Designing a nanobody against a Deinococcus DinB-like protein

The surface this binder covers is built from helices and neighbouring loops of a DinB-like domain-containing protein from Deinococcus. One helical stretch displays arginines among hydrophobic side chains, and beside it lies a patch rich in aromatic residues. The binder is a nanobody of 119 residues, with three binding loops called CDR1, CDR2 and CDR3. Every structure and binding outcome described here comes from prediction, and none has been measured.

Target sequence: MPEELAHYRSRGARALVLLHEQQLRQCVEAVKQAKAQGISLPITAEEHYQSLDVLLHHILRSARIYLLRICQNLKLPTPEIGPVPDIGNLPTQTDQYLDDLLARWRLPLAAVTDAQMEPDPELYFAGMPYWVDAMLEHAVMHPVRHEFQLRELMRQG

Starting binder sequence: EVQLVESGGGLVQPGGSLRLSCAASGRTDDIAFVGWFRQAPGQEREFVALIDLLYDVTDYSDSAKGRFTISRDNAKNTVYLQMNSLKPEDTGVYFCAARVVTGRRFEYWGQGTQVTVSS

Here is the predicted structure of the unmutated complex.
């Protein structure tokens, strides 16, 4: 089978894009499993909307924003990724949205070079590194952390 | 478009506290940063605090550090500014502003809410 995304100029960017896709799909599956088991999130119930669908919306929104912001910082064309479906539509629309999101994730970073992955002092904000490599690593780890938390809750319940 | 509405201003004694709210509506999924700015009479608008909604990273002006806390509630599309240990110098109109992910500046502004700290 051909190597996925073999046309990418940076093997690091290629690896992180593929890892992001893998980890986001796994995290979405963990949310589905948590919903099927009926778990609730351990939160302050400020009464206000703490649910697995709120969490899912947050996870999908973050994935969209990571790519949009990476492209802005590299001065690349803005990917056409629509907003996350409203929370009430997530049970029926998540799978299609996720497929569309990840297909769009594969496109804009193919020409990123290893030099562009390196730290860029002009891409700091409030002590946070906003260069491509750092943002890609954060995008990958965001769903990993949420999946870990969900799977711990499912083992206890 | 994004619309922002501030609330929570008022009159308070020095040393008191207020919590400002910035409720966002419209295309809120596109918001990347929310900031609070203030303007005293005869002064230019000045930065107070901001939050990066992706990382929850915050930044504060020197005058706000240690006294003010910016936070958010995603479920309500609302950002808060908790202001403690208020001083007469904090008097002014407080504006929230949003920068969308594809924008380069804070493009969307609320109408402002008055904060008055009287001795």
């Amino acid at each position: 089978m051909p190597e996925e995304l073999a046309h990418y100029r940076s093997r690091g960017a290629r690896a992180l894009v593929l890892l992001h896709e893998q980890q986001l799909r796994q995290c979405v599956e963990a949310v589905k499993q948590a919903k099927a088991q009926g778990i609730s999130l351990p939160i302050t119930a400020e009464e206000h909307y703490q649910s697995l669908d709120v969490l899912l919306h947050h996870i999908l929104r973050s994935a969209r924003i990571y790519l949009l912001r990476i492209c802005q910082n590299l001065k690349l064309p803005t990917p056409e990724i629509g907003p996350v479906p409203d929370i009430g539509n997530l049970p029926t629309q998540t799978d299609q949205y996720l497929d569309d999101l990840l297909a769009r994730w594969r496109l804009p970073l193919a020409a990123v070079t290893d030099a562009q992955m390196e730290p860029d002092p002009e891409l700091y904000f409030a002590g946070m590194p906003y260069w491509v490599d750092a943002m890609l690593e954060h995008a990958v780890m965001h769903p990993v952390r949420h999946e870990f938390q969900l799977r711990e809750l499912m083992r206890q319940g | 478009e994004v619309q922002l509405v501030e609330s929570g201003g008022g009159l308070v004694q020095p040393g008191g506290s207020l919590r400002l709210s910035c409720a966002a509506s419209g295309r809120t999924d596109d918001i990347a940063f929310v900031g609070w700015f203030r303007q005293a009479p005869g002064q230019e608008r000045e930065f107070v605090a901001l939050i990066d909604l992706l990382y929850d990273v915050t930044d504060y002006s020197d005058s706000a550090k240690g006294r003010f806390t910016i936070s958010r509630d995603n479920a309500k599309n609302t950002v808060y500014l908790q202001m403690n240990s208020l001083k007469p110098e904090d008097t002014g109109v407080y504006f929230c502003a949003a920068r969308v992910v594809t924008g380069r500046r804070f493009e969307y502004w609320g109408q402002g809410t008055q904060v008055t700290v009287s001795s």

Residues are numbered sequentially along each chain, not by an antibody scheme. In the starting model, CDR1 meets the target's R61, R64 and R69, CDR2 lies against its Y66, F125, M128 and Y130, and CDR3 reaches its I65, L68 and Q72. Each variant is made from the best design so far, the incumbent, and compared with it.

Does the G103L variant outperform the incumbent in predicted binding? No, it underperforms. The binder's G103, in CDR3, makes a backbone hydrogen bond to the target's Q72. With leucine there, the model cannot place the binder with confidence. Glycine permits backbone shapes that other residues resist, so leucine may distort the loop or simply crowd it. The starting design stays.

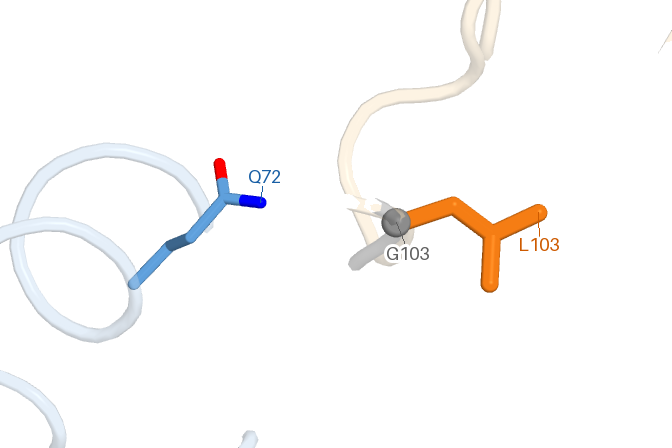
G103L is shown near Q72, with the old residue in gray, the new one in orange and the target's residues in blue. Only one of the repeated predictions is pictured each time, with dashes for its possible hydrogen bonds; the text counts only contacts that most of the models share.

How does predicted binding shift, if at all, with Y55G? It shifts sharply downward. In CDR2, Y55 packs against the target's Y66, M128, Y130, M135 and H138, and hydrogen-bonds to H138. Glycine has no side chain to do either job, and no reliable pose emerges. The ring probably anchors the loop among these aromatic and sulfur-containing neighbours, and it is kept.

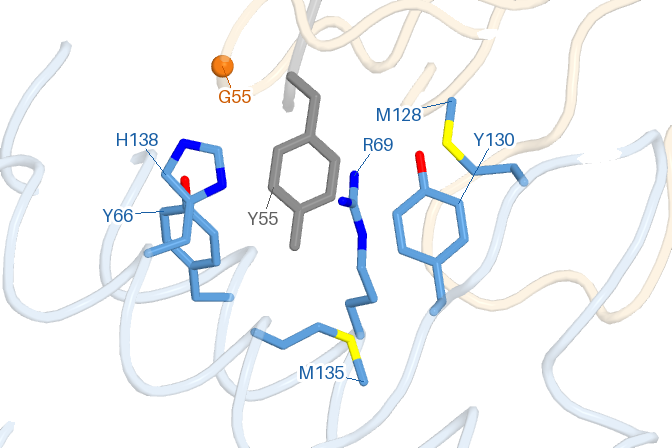
Y55G is shown with the target's Y66, R69, M128, Y130, M135 and H138.

Are Y55V and R99Q together expected to increase affinity for the target? No, a decrease is expected. Valine is hydrophobic, but it lacks the reach and hydroxyl that Y55 brings to the target's H138. The binder's R99, in CDR3, only grazes the target's Q72. The variant's placement is uncertain, and although the lost tyrosine is the likelier cause, the two effects cannot be separated. Neither mutation is retained.

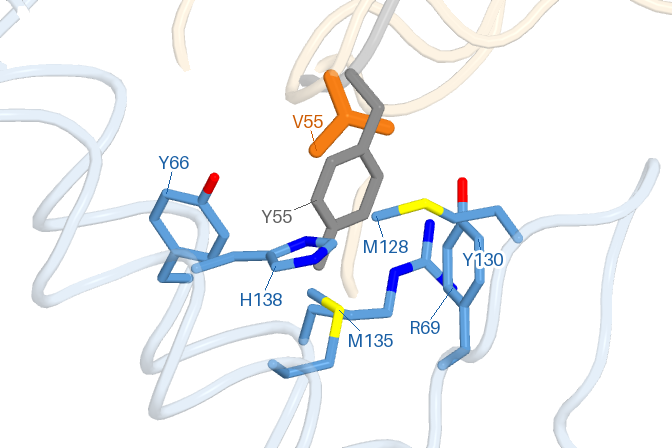
Y55V is shown among the target's Y66, R69, M128, Y130, M135 and H138.

Does F33I leave predicted binding better or worse than the incumbent's? Worse. The CDR1 residue F33 rests against the target's R69 and F125, and a flat ring can suit both an arginine and another aromatic. Isoleucine, which yields no dependable pose, keeps the hydrophobic character but perhaps offers the wrong shape. Phenylalanine stays.

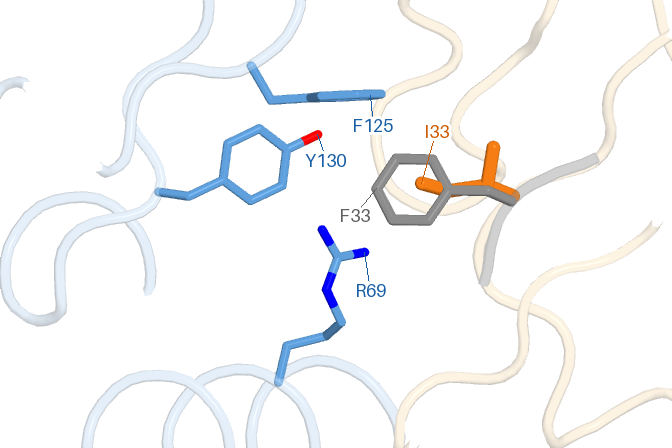
F33I is shown beside the target's R69, F125 and Y130.

Does a variant with F33L and Y55E outperform the incumbent in modelled binding? No, it underperforms. Both binder rings disappear, one from beside the target's R69 and F125 and the other from the patch around its Y66 and Y130. The model settles on no clear arrangement. Glutamate would put a charge in largely nonpolar surroundings, but either mutation could contribute, and both are discarded.

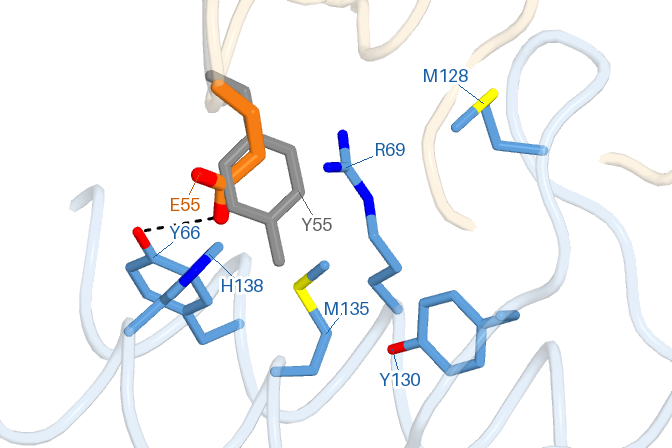
Y55E is shown with the target's Y66, R69, M128, Y130, M135 and H138.

Which way, if any, does predicted binding shift with L54F and R104E? It shifts upward. In CDR2, L54 packs on the target's S62, I65, Y66 and R69, and phenylalanine keeps all of these but R69. In CDR3, position 104 merely brushes the target's Q72 as either arginine or glutamate, while the binder's T102 gains packing on the target's T78. Trading a positive charge for a negative one may suit this arginine-rich surface, though the pairing lets neither mutation claim the gain. Both enter the new incumbent.

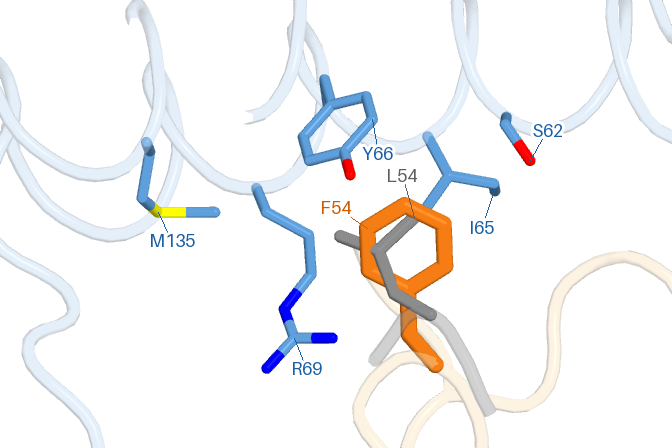
L54F is shown against the target's S62, I65, Y66, R69 and M135.

Is Y55L expected to raise the binder's affinity? No, a large decrease is expected. In the incumbent, Y55 still packs on the target's Y66, M128, Y130 and M135 and hydrogen-bonds to its H138. Leucine offers hydrophobic bulk without a ring or hydroxyl, and the pose becomes uncertain. Greasiness alone seems insufficient here, so tyrosine remains.

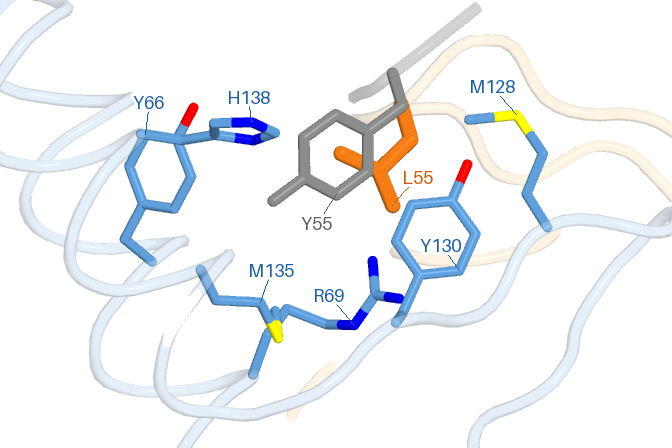
Y55L is shown amid the target's Y66, R69, M128, Y130, M135 and H138.

Is the binder predicted to bind better or worse with L50I? Neither, as binding looks about equal. Leucine and isoleucine at this CDR2 position both pack on the target's F125, and the binder's D52 picks up packing on the target's Y130. This loop contact appears to accept either branching pattern. With no clear gain, the incumbent keeps L50.

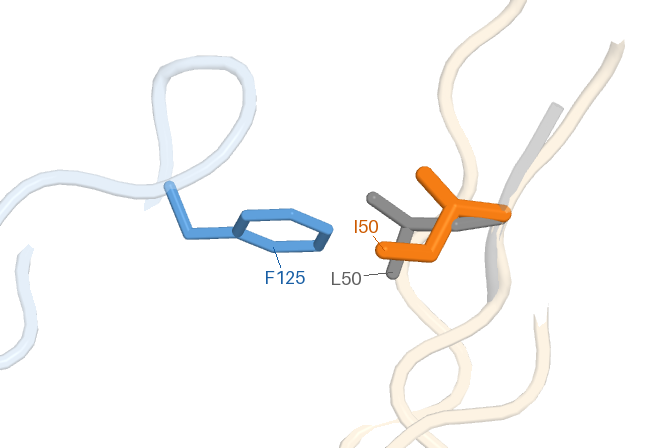
L50I is shown next to the target's F125.

Does the D52G variant outperform the incumbent in predicted binding? No, it underperforms by a wide margin. D52, in CDR2, forms a salt bridge with the target's R69 and a hydrogen bond with its Y130. Glycine can make neither side-chain interaction, and the model loses its confident placement. The carboxylate probably matters because it engages the helix and the aromatic loop at once. It is kept.

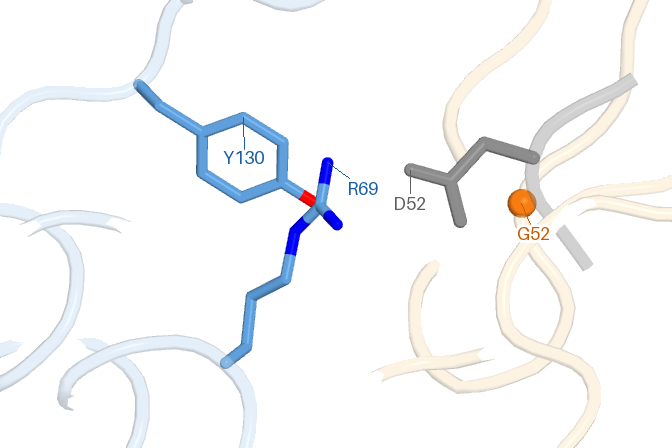
D52G is shown with the target's R69 and Y130.

How does computed binding shift, if at all, with A32D? It shifts upward. The CDR1 alanine makes only glancing contact with the target's R69, whereas aspartate packs against it and forms a salt bridge. The binder's F54 also gains packing on R69, while F33 loses it, and Y55 leaves the target's M135. The binder's R99 now lies close to R69, a like charge. The new salt bridge plausibly outweighs these costs, and A32D joins the incumbent.

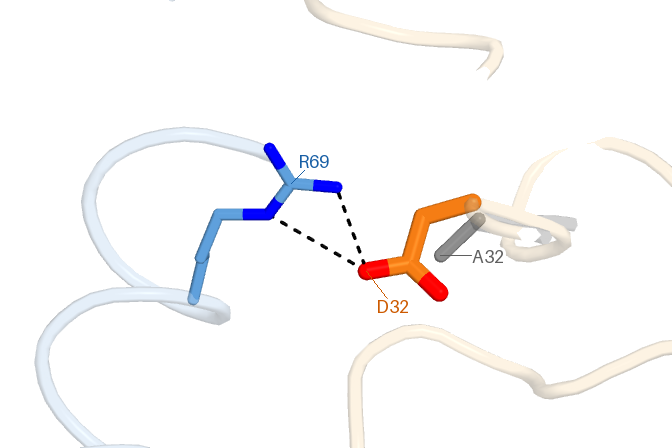
A32D is shown beside the target's R69.

Is E104S expected to increase affinity? No, little change is expected. In the current model, the binder's E104 forms a salt bridge with the target's K75. Serine gives that up and only skims the target's Q72. The binder's R99 and the backbone of G103 gain hydrogen bonds to Q72, while V101 loses packing on the target's R69. These changes may cancel, or the salt bridge may be worth little. E104 stays.

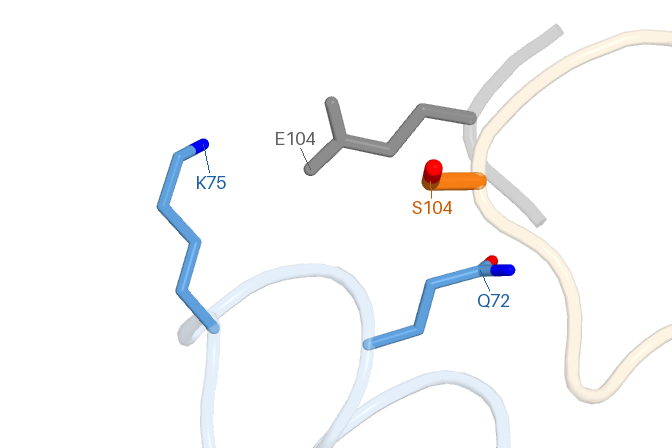
E104S is shown near the target's Q72 and K75.

Do D29A and R105K leave predicted binding better or worse? Better. In CDR1, D29 formed a salt bridge with the target's R61 at the start, but in the incumbent it makes only a backbone hydrogen bond there, which alanine preserves. Position 105, in CDR3, has no lasting target contact as arginine or lysine. The contacts do not explain the gain or say which mutation supplies it. Both are carried forward.

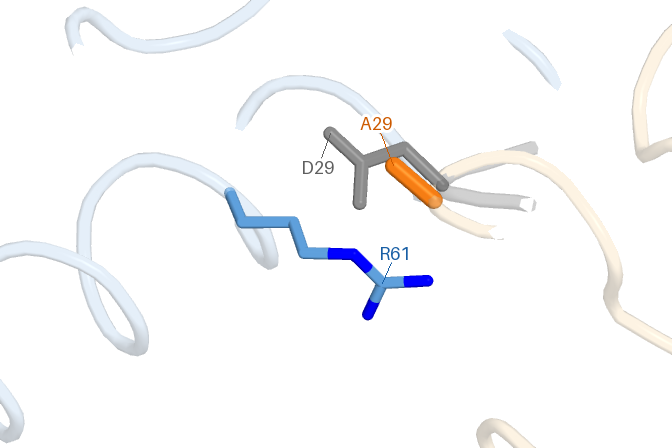
D29A is shown next to the target's R61.

Does the F54L variant outperform the incumbent in modelled binding? Yes, it outperforms. The restored leucine packs on the same target residues as phenylalanine: S62, I65, Y66 and R69. The binder's T28 and I31 gain backbone hydrogen bonds to the target's R61, although V57 loses the target's A126 and framework D73 comes near the target's like-charged E47. The smaller side chain may let CDR1 settle against the helix. This hints that the earlier paired gain came from R104E, though the background has since changed. Leucine is adopted.

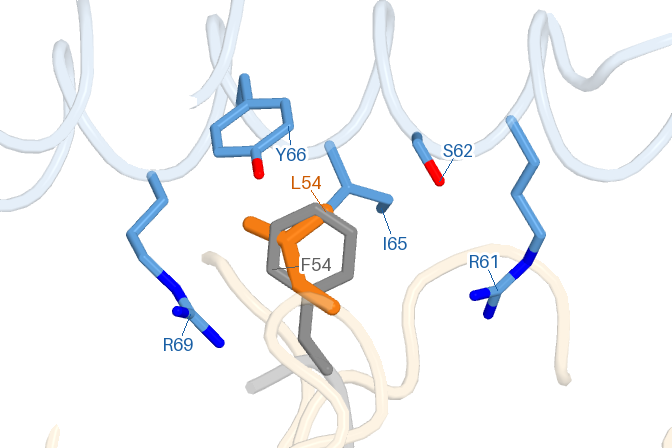
F54L is shown against the target's R61, S62, I65, Y66 and R69.

How does predicted binding shift, if at all, with R99H and V101G? It shifts far downward. Histidine could ease the repulsion between the binder's R99 and the target's R69, but glycine removes the CDR3 side chain that packs on the target's I65, L68 and R69. No trustworthy pose results. Lost hydrophobic packing is a reasonable suspect, though neither mutation is tested alone. Both are dropped.

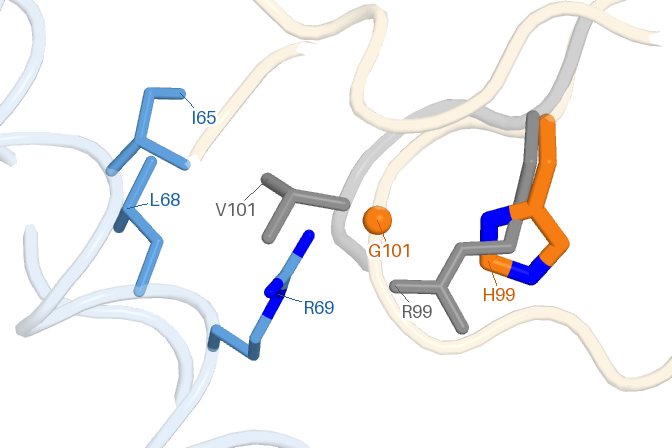
V101G and R99H are shown with the target's I65, L68 and R69, with the variant laid onto the earlier design's pose.

Is F33L on its own expected to increase affinity? No, a decrease is expected. The binder's F33 now packs on the target's Y130, and leucine touches the target's F125 instead. The binder's A29 gains a backbone hydrogen bond to the target's R64, but D59 loses packing on F125, and the binder's R72 approaches the target's R61, another positive charge. As with isoleucine, an aliphatic side chain seems a poor substitute for the ring. The incumbent stands.

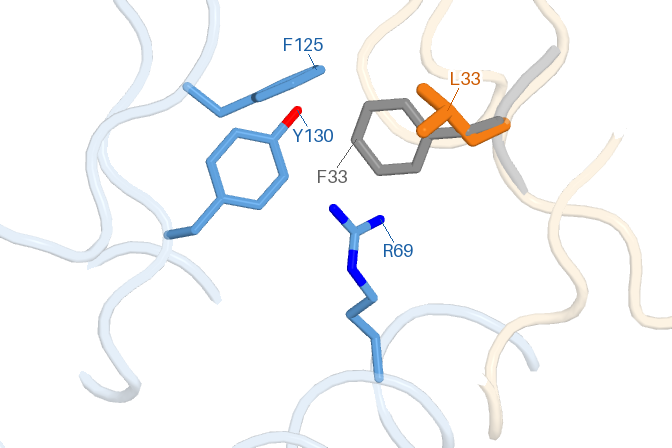
F33L is shown with the target's R69, F125 and Y130.

The best design overall is the one produced by F54L, which differs from the start by D29A, A32D, R104E and R105K. It is predicted to bind far better than the starting design, and its interface is modelled with confidence.

Final binder sequence: EVQLVESGGGLVQPGGSLRLSCAASGRTADIDFVGWFRQAPGQEREFVALIDLLYDVTDYSDSAKGRFTISRDNAKNTVYLQMNSLKPEDTGVYFCAARVVTGEKFEYWGQGTQVTVSS

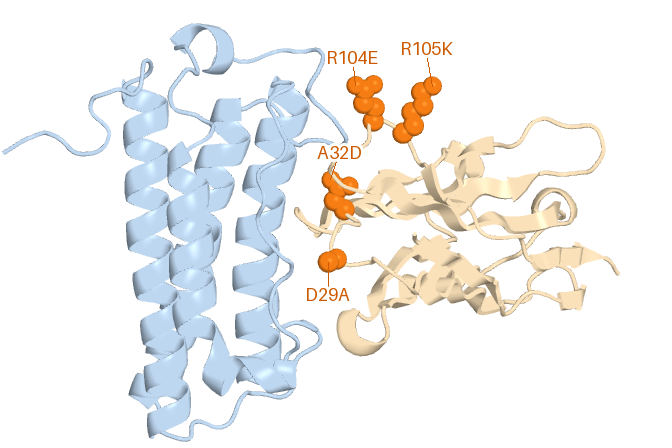
The final complex is shown with the target in pale blue, the binder in pale orange and the side chains that differ from the start as orange spheres.

The predictions favor a binder that meets the target's R69 with aspartates at 32 and 52, and fills the patch around the target's Y66, M128, Y130 and H138 with tyrosine at 55. They favor phenylalanine at 33, leucine over phenylalanine at 54, and glycine over leucine at 103. Valine at 101 covers the target's I65 and L68 and is probably worth keeping. CDR1 also holds the target's R61 through backbone hydrogen bonds and its R64 through D30, a residue left untested. There is latitude for leucine or isoleucine at 50, and for glutamate or serine at 104. The changes to avoid, by these predictions, are replacing the rings at 33 and 55 with non-aromatic side chains and stripping the side chain from 52.